Fitting a Minibinder to the Helical Face of an R3H Domain-Containing Protein

The chemical problem at this site was how to cover an oily surface bordered by charge. The target, a bacterial R3H domain-containing protein, presents leucines and phenylalanines on neighboring helices, with lysines and arginines around them. A 92-residue minibinder had to accommodate both. All structures and outcomes described here came from a structural model, and remain plausible predictions that no experiment has checked.

The target sequence was: MESIIQKTLKLLLDKFGAEYDLVSVTEENGHYYANIEADDAPRLIGKHGKTINALELFVKQILFTKSDEKVFLTVDVDGYKKKRQEALFEKVAKKIEWMQENALGELKLWPMGSAQRRAVHLWIANTYPELTTDSIGEGRERAIKIMYK

The starting binder was: DDDDDDDDAFEAFKALAKFFLSIGFGVDEDVELDDAFYEAFYDLVMKLLSGDFDEEDLEESLKNLSPRERKLLRRAFAAFEDVFREVDDDDQ

Predicted complex (target, then binder):
Amino acid sequence: MESIIQKTLKLLLDKFGAEYDLVSVTEENGHYYANIEADDAPRLIGKHGKTINALELFVKQILFTKSDEKVFLTVDVDGYKKKRQEALFEKVAKKIEWMQENALGELKLWPMGSAQRRAVHLWIANTYPELTTDSIGEGRERAIKIMYK
Amino acid sequence: DDDDDDDDAFEAFKALAKFFLSIGFGVDEDVELDDAFYEAFYDLVMKLLSGDFDEEDLEESLKNLSPRERKLLRRAFAAFEDVFREVDDDDQ
Repeated sequence: MESIIQKTLKLLLDKFGAEYDLVSVTEENGHYYANIEADDAPRLIGKHGKTINALELFVKQILFTKSDEKVFLTVDVDGYKKKRQEALFEKVAKKIEWMQENALGELKLWPMGSAQRRAVHLWIANTYPELTTDSIGEGRERAIKIMYK
Repeated sequence: DDDDDDDDAFEAFKALAKFFLSIGFGVDEDVELDDAFYEAFYDLVMKLLSGDFDEEDLEESLKNLSPRERKLLRRAFAAFEDVFREVDDDDQ
């Protein structure tokens, strides 16, 4: 699986003449993480990650068509998505610490998209087993509520 | 399950296409192509990926484009088609 992901990414980049130094693929718990090292990373990432997310979607579609299997894949450039996720978790951790220091029973986070909410739900479940979370609100106001079990 | 982002998929594809056209084919990303070009390109790529692509679809997509846009779309789509075909070659 790793080799076909790497091949597909390299073919796309090569056919369109994009310059890159390395494409690496790792796997953890059935989730594949592909990282592109490139000097022109910001252009490949695009505004709010839209370009790299489109590349990820396109790669997943090619793999699904060829294997008829859904692939859990993240495509990243110079660790951009990984760094953003780590920063998100650090901000959430500071909010949880503040909630606990002030003996609050619950805390509502700021609005965020569904992918970020899913990542936060999973991260909290693994990092703070005494806490539980729920998505509340609608549309662009949808956010995570954190509370004790 | 609250991720219905189909409109965003086209805008993301458009951003990717602009990047590839700029670096690979020398197209300035802001000035020369309208949404009709990107919609035609997106539709062809989606048909290719779903297995519904037919050579007639390519010709139909080209009808409403300028001669320059037709040439560019043929080149860009051929690059995607080559990727799709070459990934498959390792399975033979």

The binder met the target mainly through its first and fourth helices, with help from its second helix and acidic N-terminus. Mutations always refer to the binder. Each round was compared with the current lead, initially this starting design.

Round 1 introduced F80Y, and the calculation disfavored it. F80, in the fourth helix, had rested against target L12, F16 and F58. With tyrosine, the binder could no longer be placed reliably. The added hydroxyl probably had neither room nor a hydrogen-bond partner among those nonpolar residues.

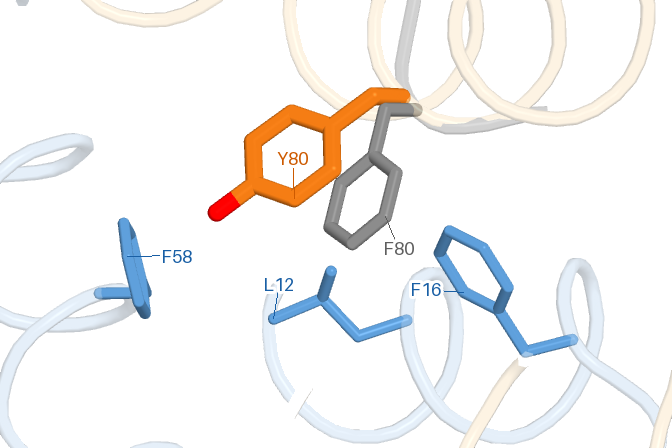
F80Y near target L12, F16 and F58, with the old side chain gray, the new one orange and the target residues blue. These views use one predicted model apiece and draw its polar contacts as dashes; the text counts only contacts that most of the models share.

In round 2, D2N+I23E+D90E left the calculation essentially indifferent. The N-terminal D2 lost its salt bridge to target R117, and position 90 gave up its bridge to target K7, which it now only grazed. In the first helix, position 23 exchanged packing on target A18 for a salt bridge to R43. Gains and losses may have cancelled, and the set was dropped.

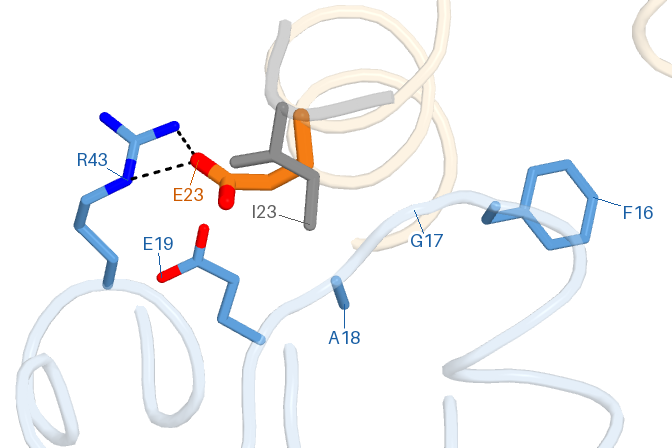
I23E with target F16, G17, A18, E19 and R43.

L16S, in round 3, was disfavored. Binder L16 had reached from the first helix to target A54 and L55, and the serine variant had no dependable binding mode. A short, polar side chain presumably left that greasy surface poorly covered.

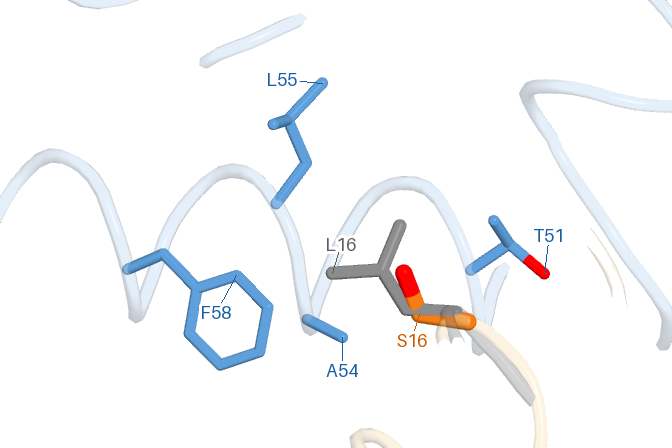
L16S with target T51, A54, L55 and F58.

Round 4 tried D90Q, which was neither favored nor disfavored. Glutamine, near the end of the fourth helix, still lay against target K7 but could not form the salt bridge. That charge pair seemed to contribute little, and D90 stayed.

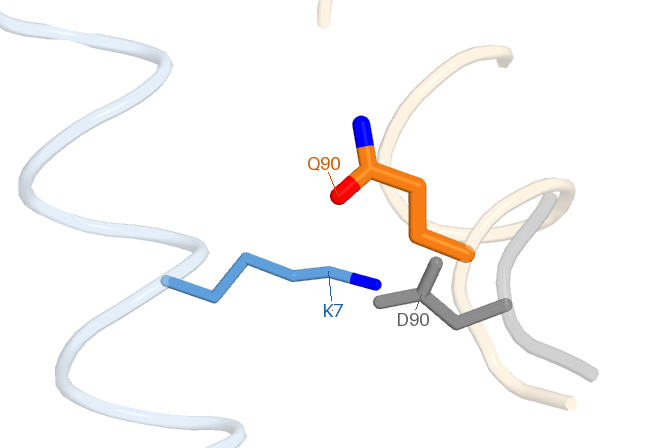
D90Q beside target K7.

The calculation favored F80M in round 5. Methionine touched the same target L12, F16 and F58 as phenylalanine had. Nearby, binder F20 gained contact with target L12 and binder F84 with target F58, although binder L49 lost several interactions. A flexible, nonpolar chain may have let its neighbors settle better than either aromatic ring did. This variant became the current lead.

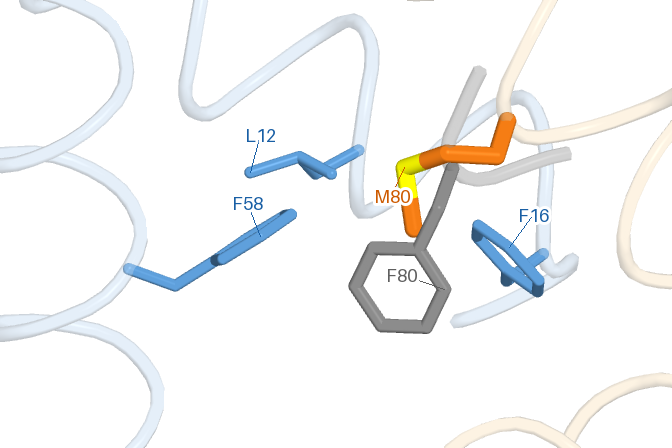
F80M among target L12, F16 and F58.

Round 6 combined D2N+E29Y+L33F and was strongly disfavored. All three lay in loops: D2 had paired with target R117, E29 with target R43, and L33 had no lasting partner. No trustworthy complex emerged. D2N had been tolerated in round 2, which cast suspicion on the other two without separating them.

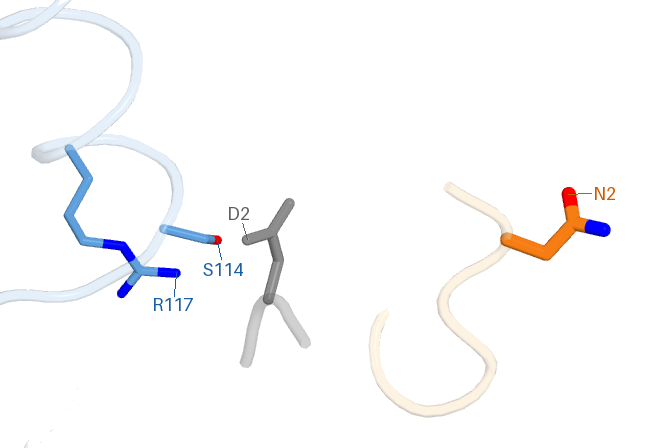
D2N near target S114 and R117, with the variant overlaid on the earlier design's pose.

F13W was disfavored in round 7. Both rings at this first-helix position leaned on target F58, but with tryptophan, binder F20 lost its contact with target L12. The larger ring may have disturbed neighboring packing while finding no new partner.

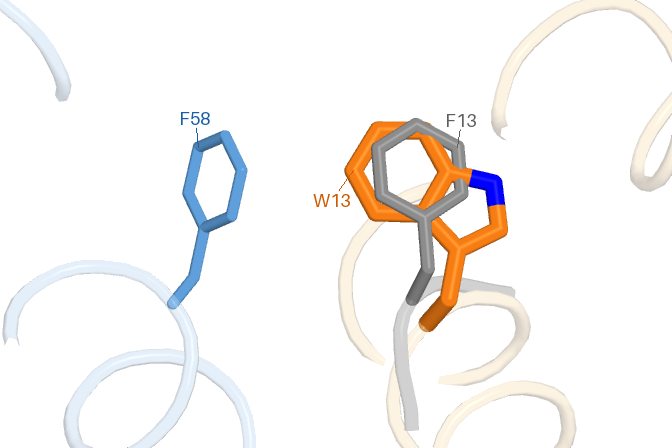
F13W next to target F58.

In round 8 came V87T, which the calculation disfavored. Threonine kept this fourth-helix position against target T8, L11 and K66, and even added a hydrogen bond to K66. Farther away, binder I23 slipped off target R43. The contacts offered no clear explanation, though replacing a methyl with a hydroxyl beside a leucine may have cost more than the bond repaid.

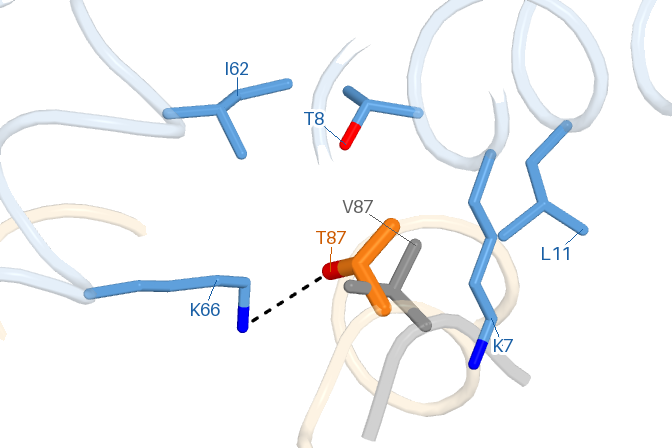
V87T with target K7, T8, L11, I62 and K66.

Round 9 tested V87A, and it was heavily disfavored. Alanine only brushed the target T8, L11 and K66 that valine had covered, and binder D90 lost its bridge to target K7. Together with the threonine result, this suggested that the current lead needed nonpolar bulk in this region.

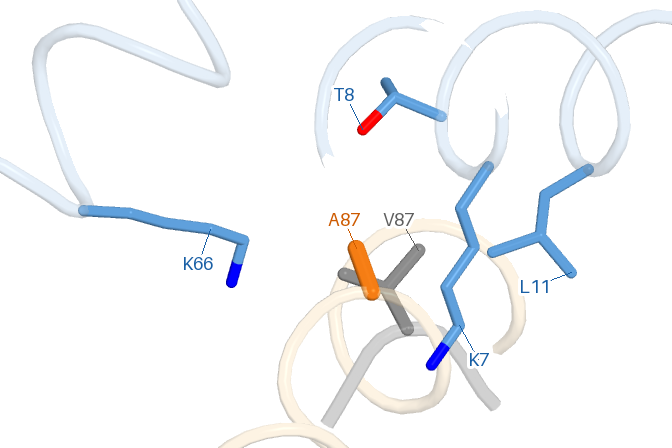
V87A with target K7, T8, L11 and K66.

The calculation strongly disfavored A79Y in round 10. A79, in the fourth helix, had sat against target K15 and F16, and the tyrosine variant could not be positioned with any certainty. Where even an alanine reached the target, there was probably no space for a ring.

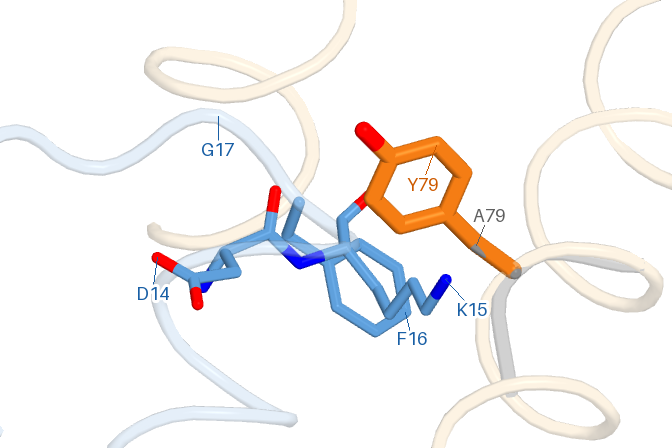
A79Y near target D14, K15, F16 and G17, with the variant overlaid on the earlier design's pose.

A76L, the mutation of round 11, was disfavored. One helical turn from A79, leucine made firm contact with target F16, which alanine had scarcely reached. Other contacts appeared too, but the backbone hydrogen bond between binder G24 and target F16 disappeared, as did packing of binder M80 on target L12 and binder F84 on target F58. The extra bulk may have wedged the surfaces apart.

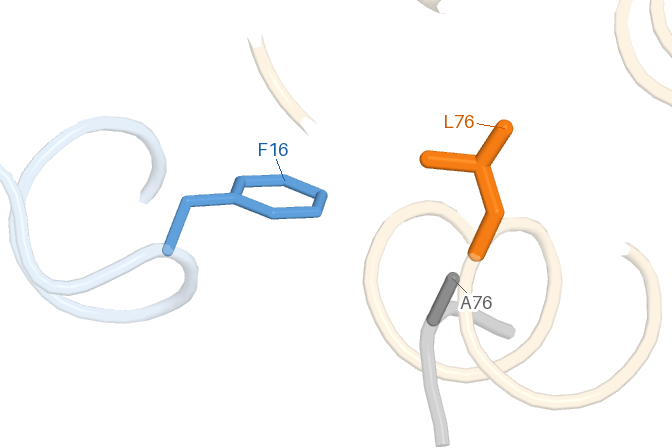
A76L beside target F16.

Round 12 brought A15V, and the calculation favored it. In the first helix, alanine had touched target K50, whereas valine packed against T51 and A54. Its two additional methyl groups plausibly extended the nonpolar cover beside binder L16. A15V joined F80M in the current lead.

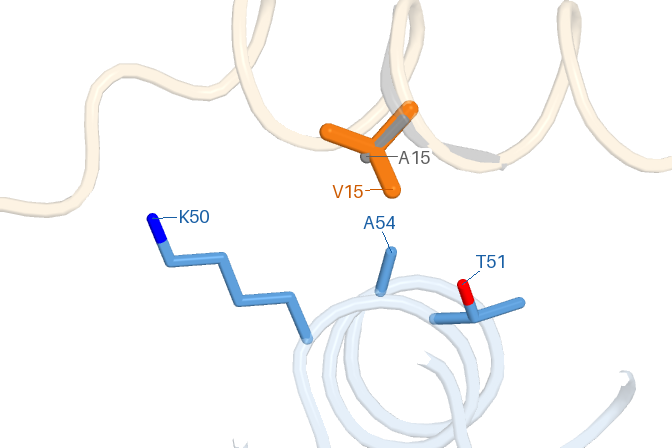
A15V with target K50, T51 and A54.

In round 13, S22M+A76R+E86Q was sharply disfavored. Binder S22 had hydrogen-bonded to target R43, A76 had lain just within reach of target F16, and E86 had formed a salt bridge with target K15. The variant lacked a convincing placement. Lost polar partners, crowding at position 76 and added positive charge against a basic surface were all possible causes, and none was isolated.

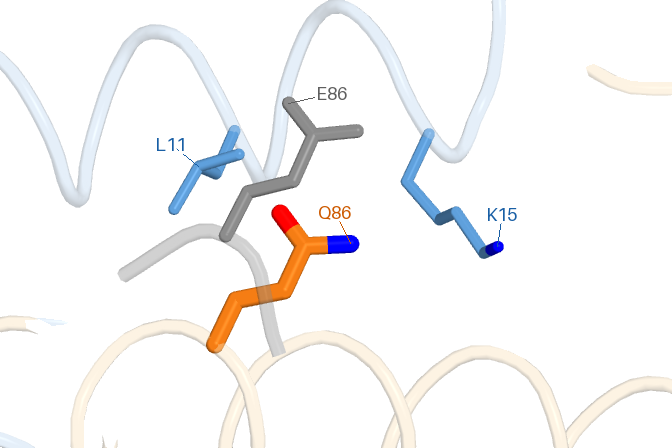
E86Q near target L11 and K15.

V87T+D88H+D91F, at the end of the fourth helix, was favored in round 14. D91 had hardly reached target I4, but phenylalanine spread across I4, I62, L63 and K66. Meanwhile T87 touched the target only lightly, and H88 gave up the salt bridge to target K66. Since V87T alone had been disfavored, the new aromatic packing was the likeliest benefit, though D91F was never tested by itself. All three mutations were carried into the current lead.

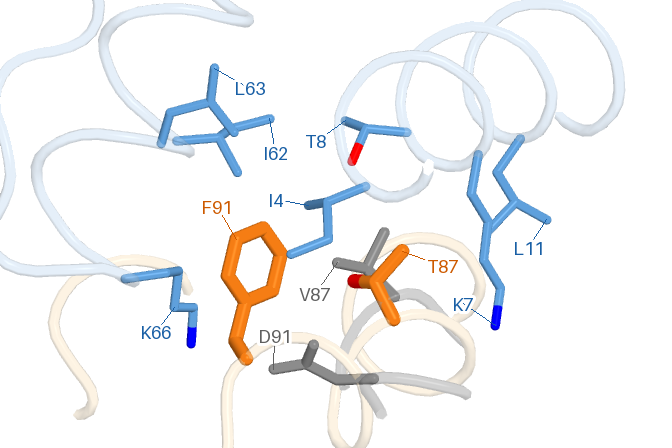
D91F and V87T with target I4, L11, I62, L63 and K66, with the old binder overlaid on the new pose.

Round 15 tried L16A+I23T+L49I, which the calculation strongly disfavored. Binder position 16 lost target L55 while keeping A54 and F58. T23 let go of target R43 and hydrogen-bonded to the backbone of target F16. In the second helix, I49 retained target Q61, I62 and T65 but lost K66. Packing had thinned at three places, so this round alone could not assign the blame.

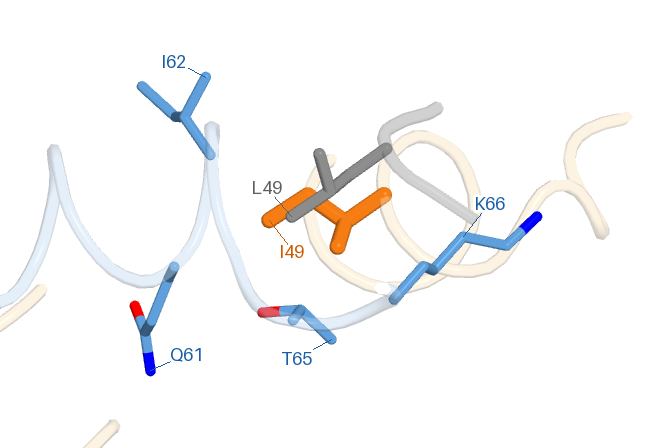
L49I with target Q61, I62, T65 and K66.

L16A by itself, in round 16, was strongly disfavored as well. Of target A54, L55 and F58, alanine reached only A54. Binder F20 picked up L55 and F58, evidently without making up the loss. This mutation was therefore enough to account for the previous result and, like L16S, pointed to a need for a sizable nonpolar side chain.

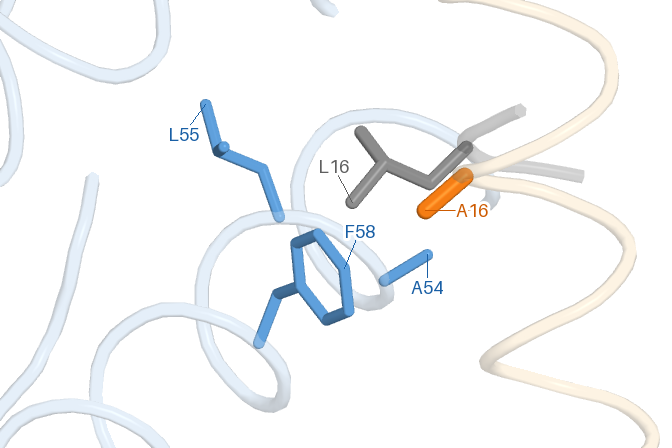
L16A with target A54, L55 and F58.

The best design overall came from round 14 and carried A15V+F80M+V87T+D88H+D91F. The calculation favored it by a wide margin over the start, and its interface was predicted with confidence.

Its sequence was: DDDDDDDDAFEAFKVLAKFFLSIGFGVDEDVELDDAFYEAFYDLVMKLLSGDFDEEDLEESLKNLSPRERKLLRRAFAAMEDVFRETHDDFQ

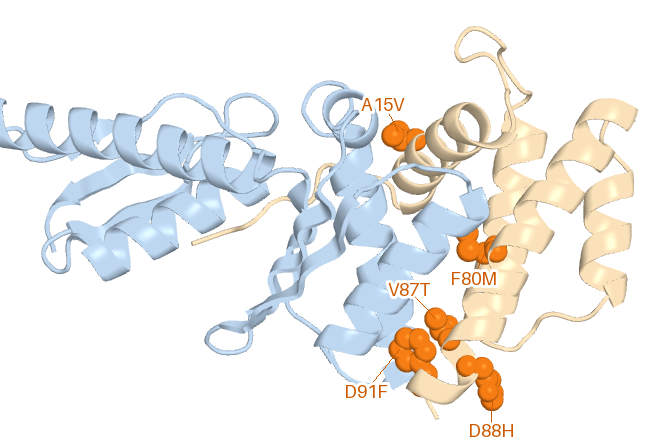
The whole final complex, with the target pale blue, the binder pale orange and side chains that differ from the start as orange spheres.

What the predictions favored on this target was nonpolar packing of the proper size. Binder position 16 called for leucine against target A54, L55 and F58, with valine preferred to alanine beside it at 15. Position 80 did best with flexible methionine against target L12, F16 and F58, and position 13 preferred phenylalanine to tryptophan. At the far end, valine was the best choice at 87 in single mutations, while threonine was accepted in the set that placed F91 over target I4, I62 and L63.

Around this core, the best design kept acidic residues facing the basic rim, including binder E29 at target R43 and binder E86 at target K15, although the charge at 90 appeared dispensable. The predictions argued against shrinking position 16, adding a hydroxyl at 80, and putting bulk at 76 or 79, where alanines seemed to let the fourth helix lie close to target F16.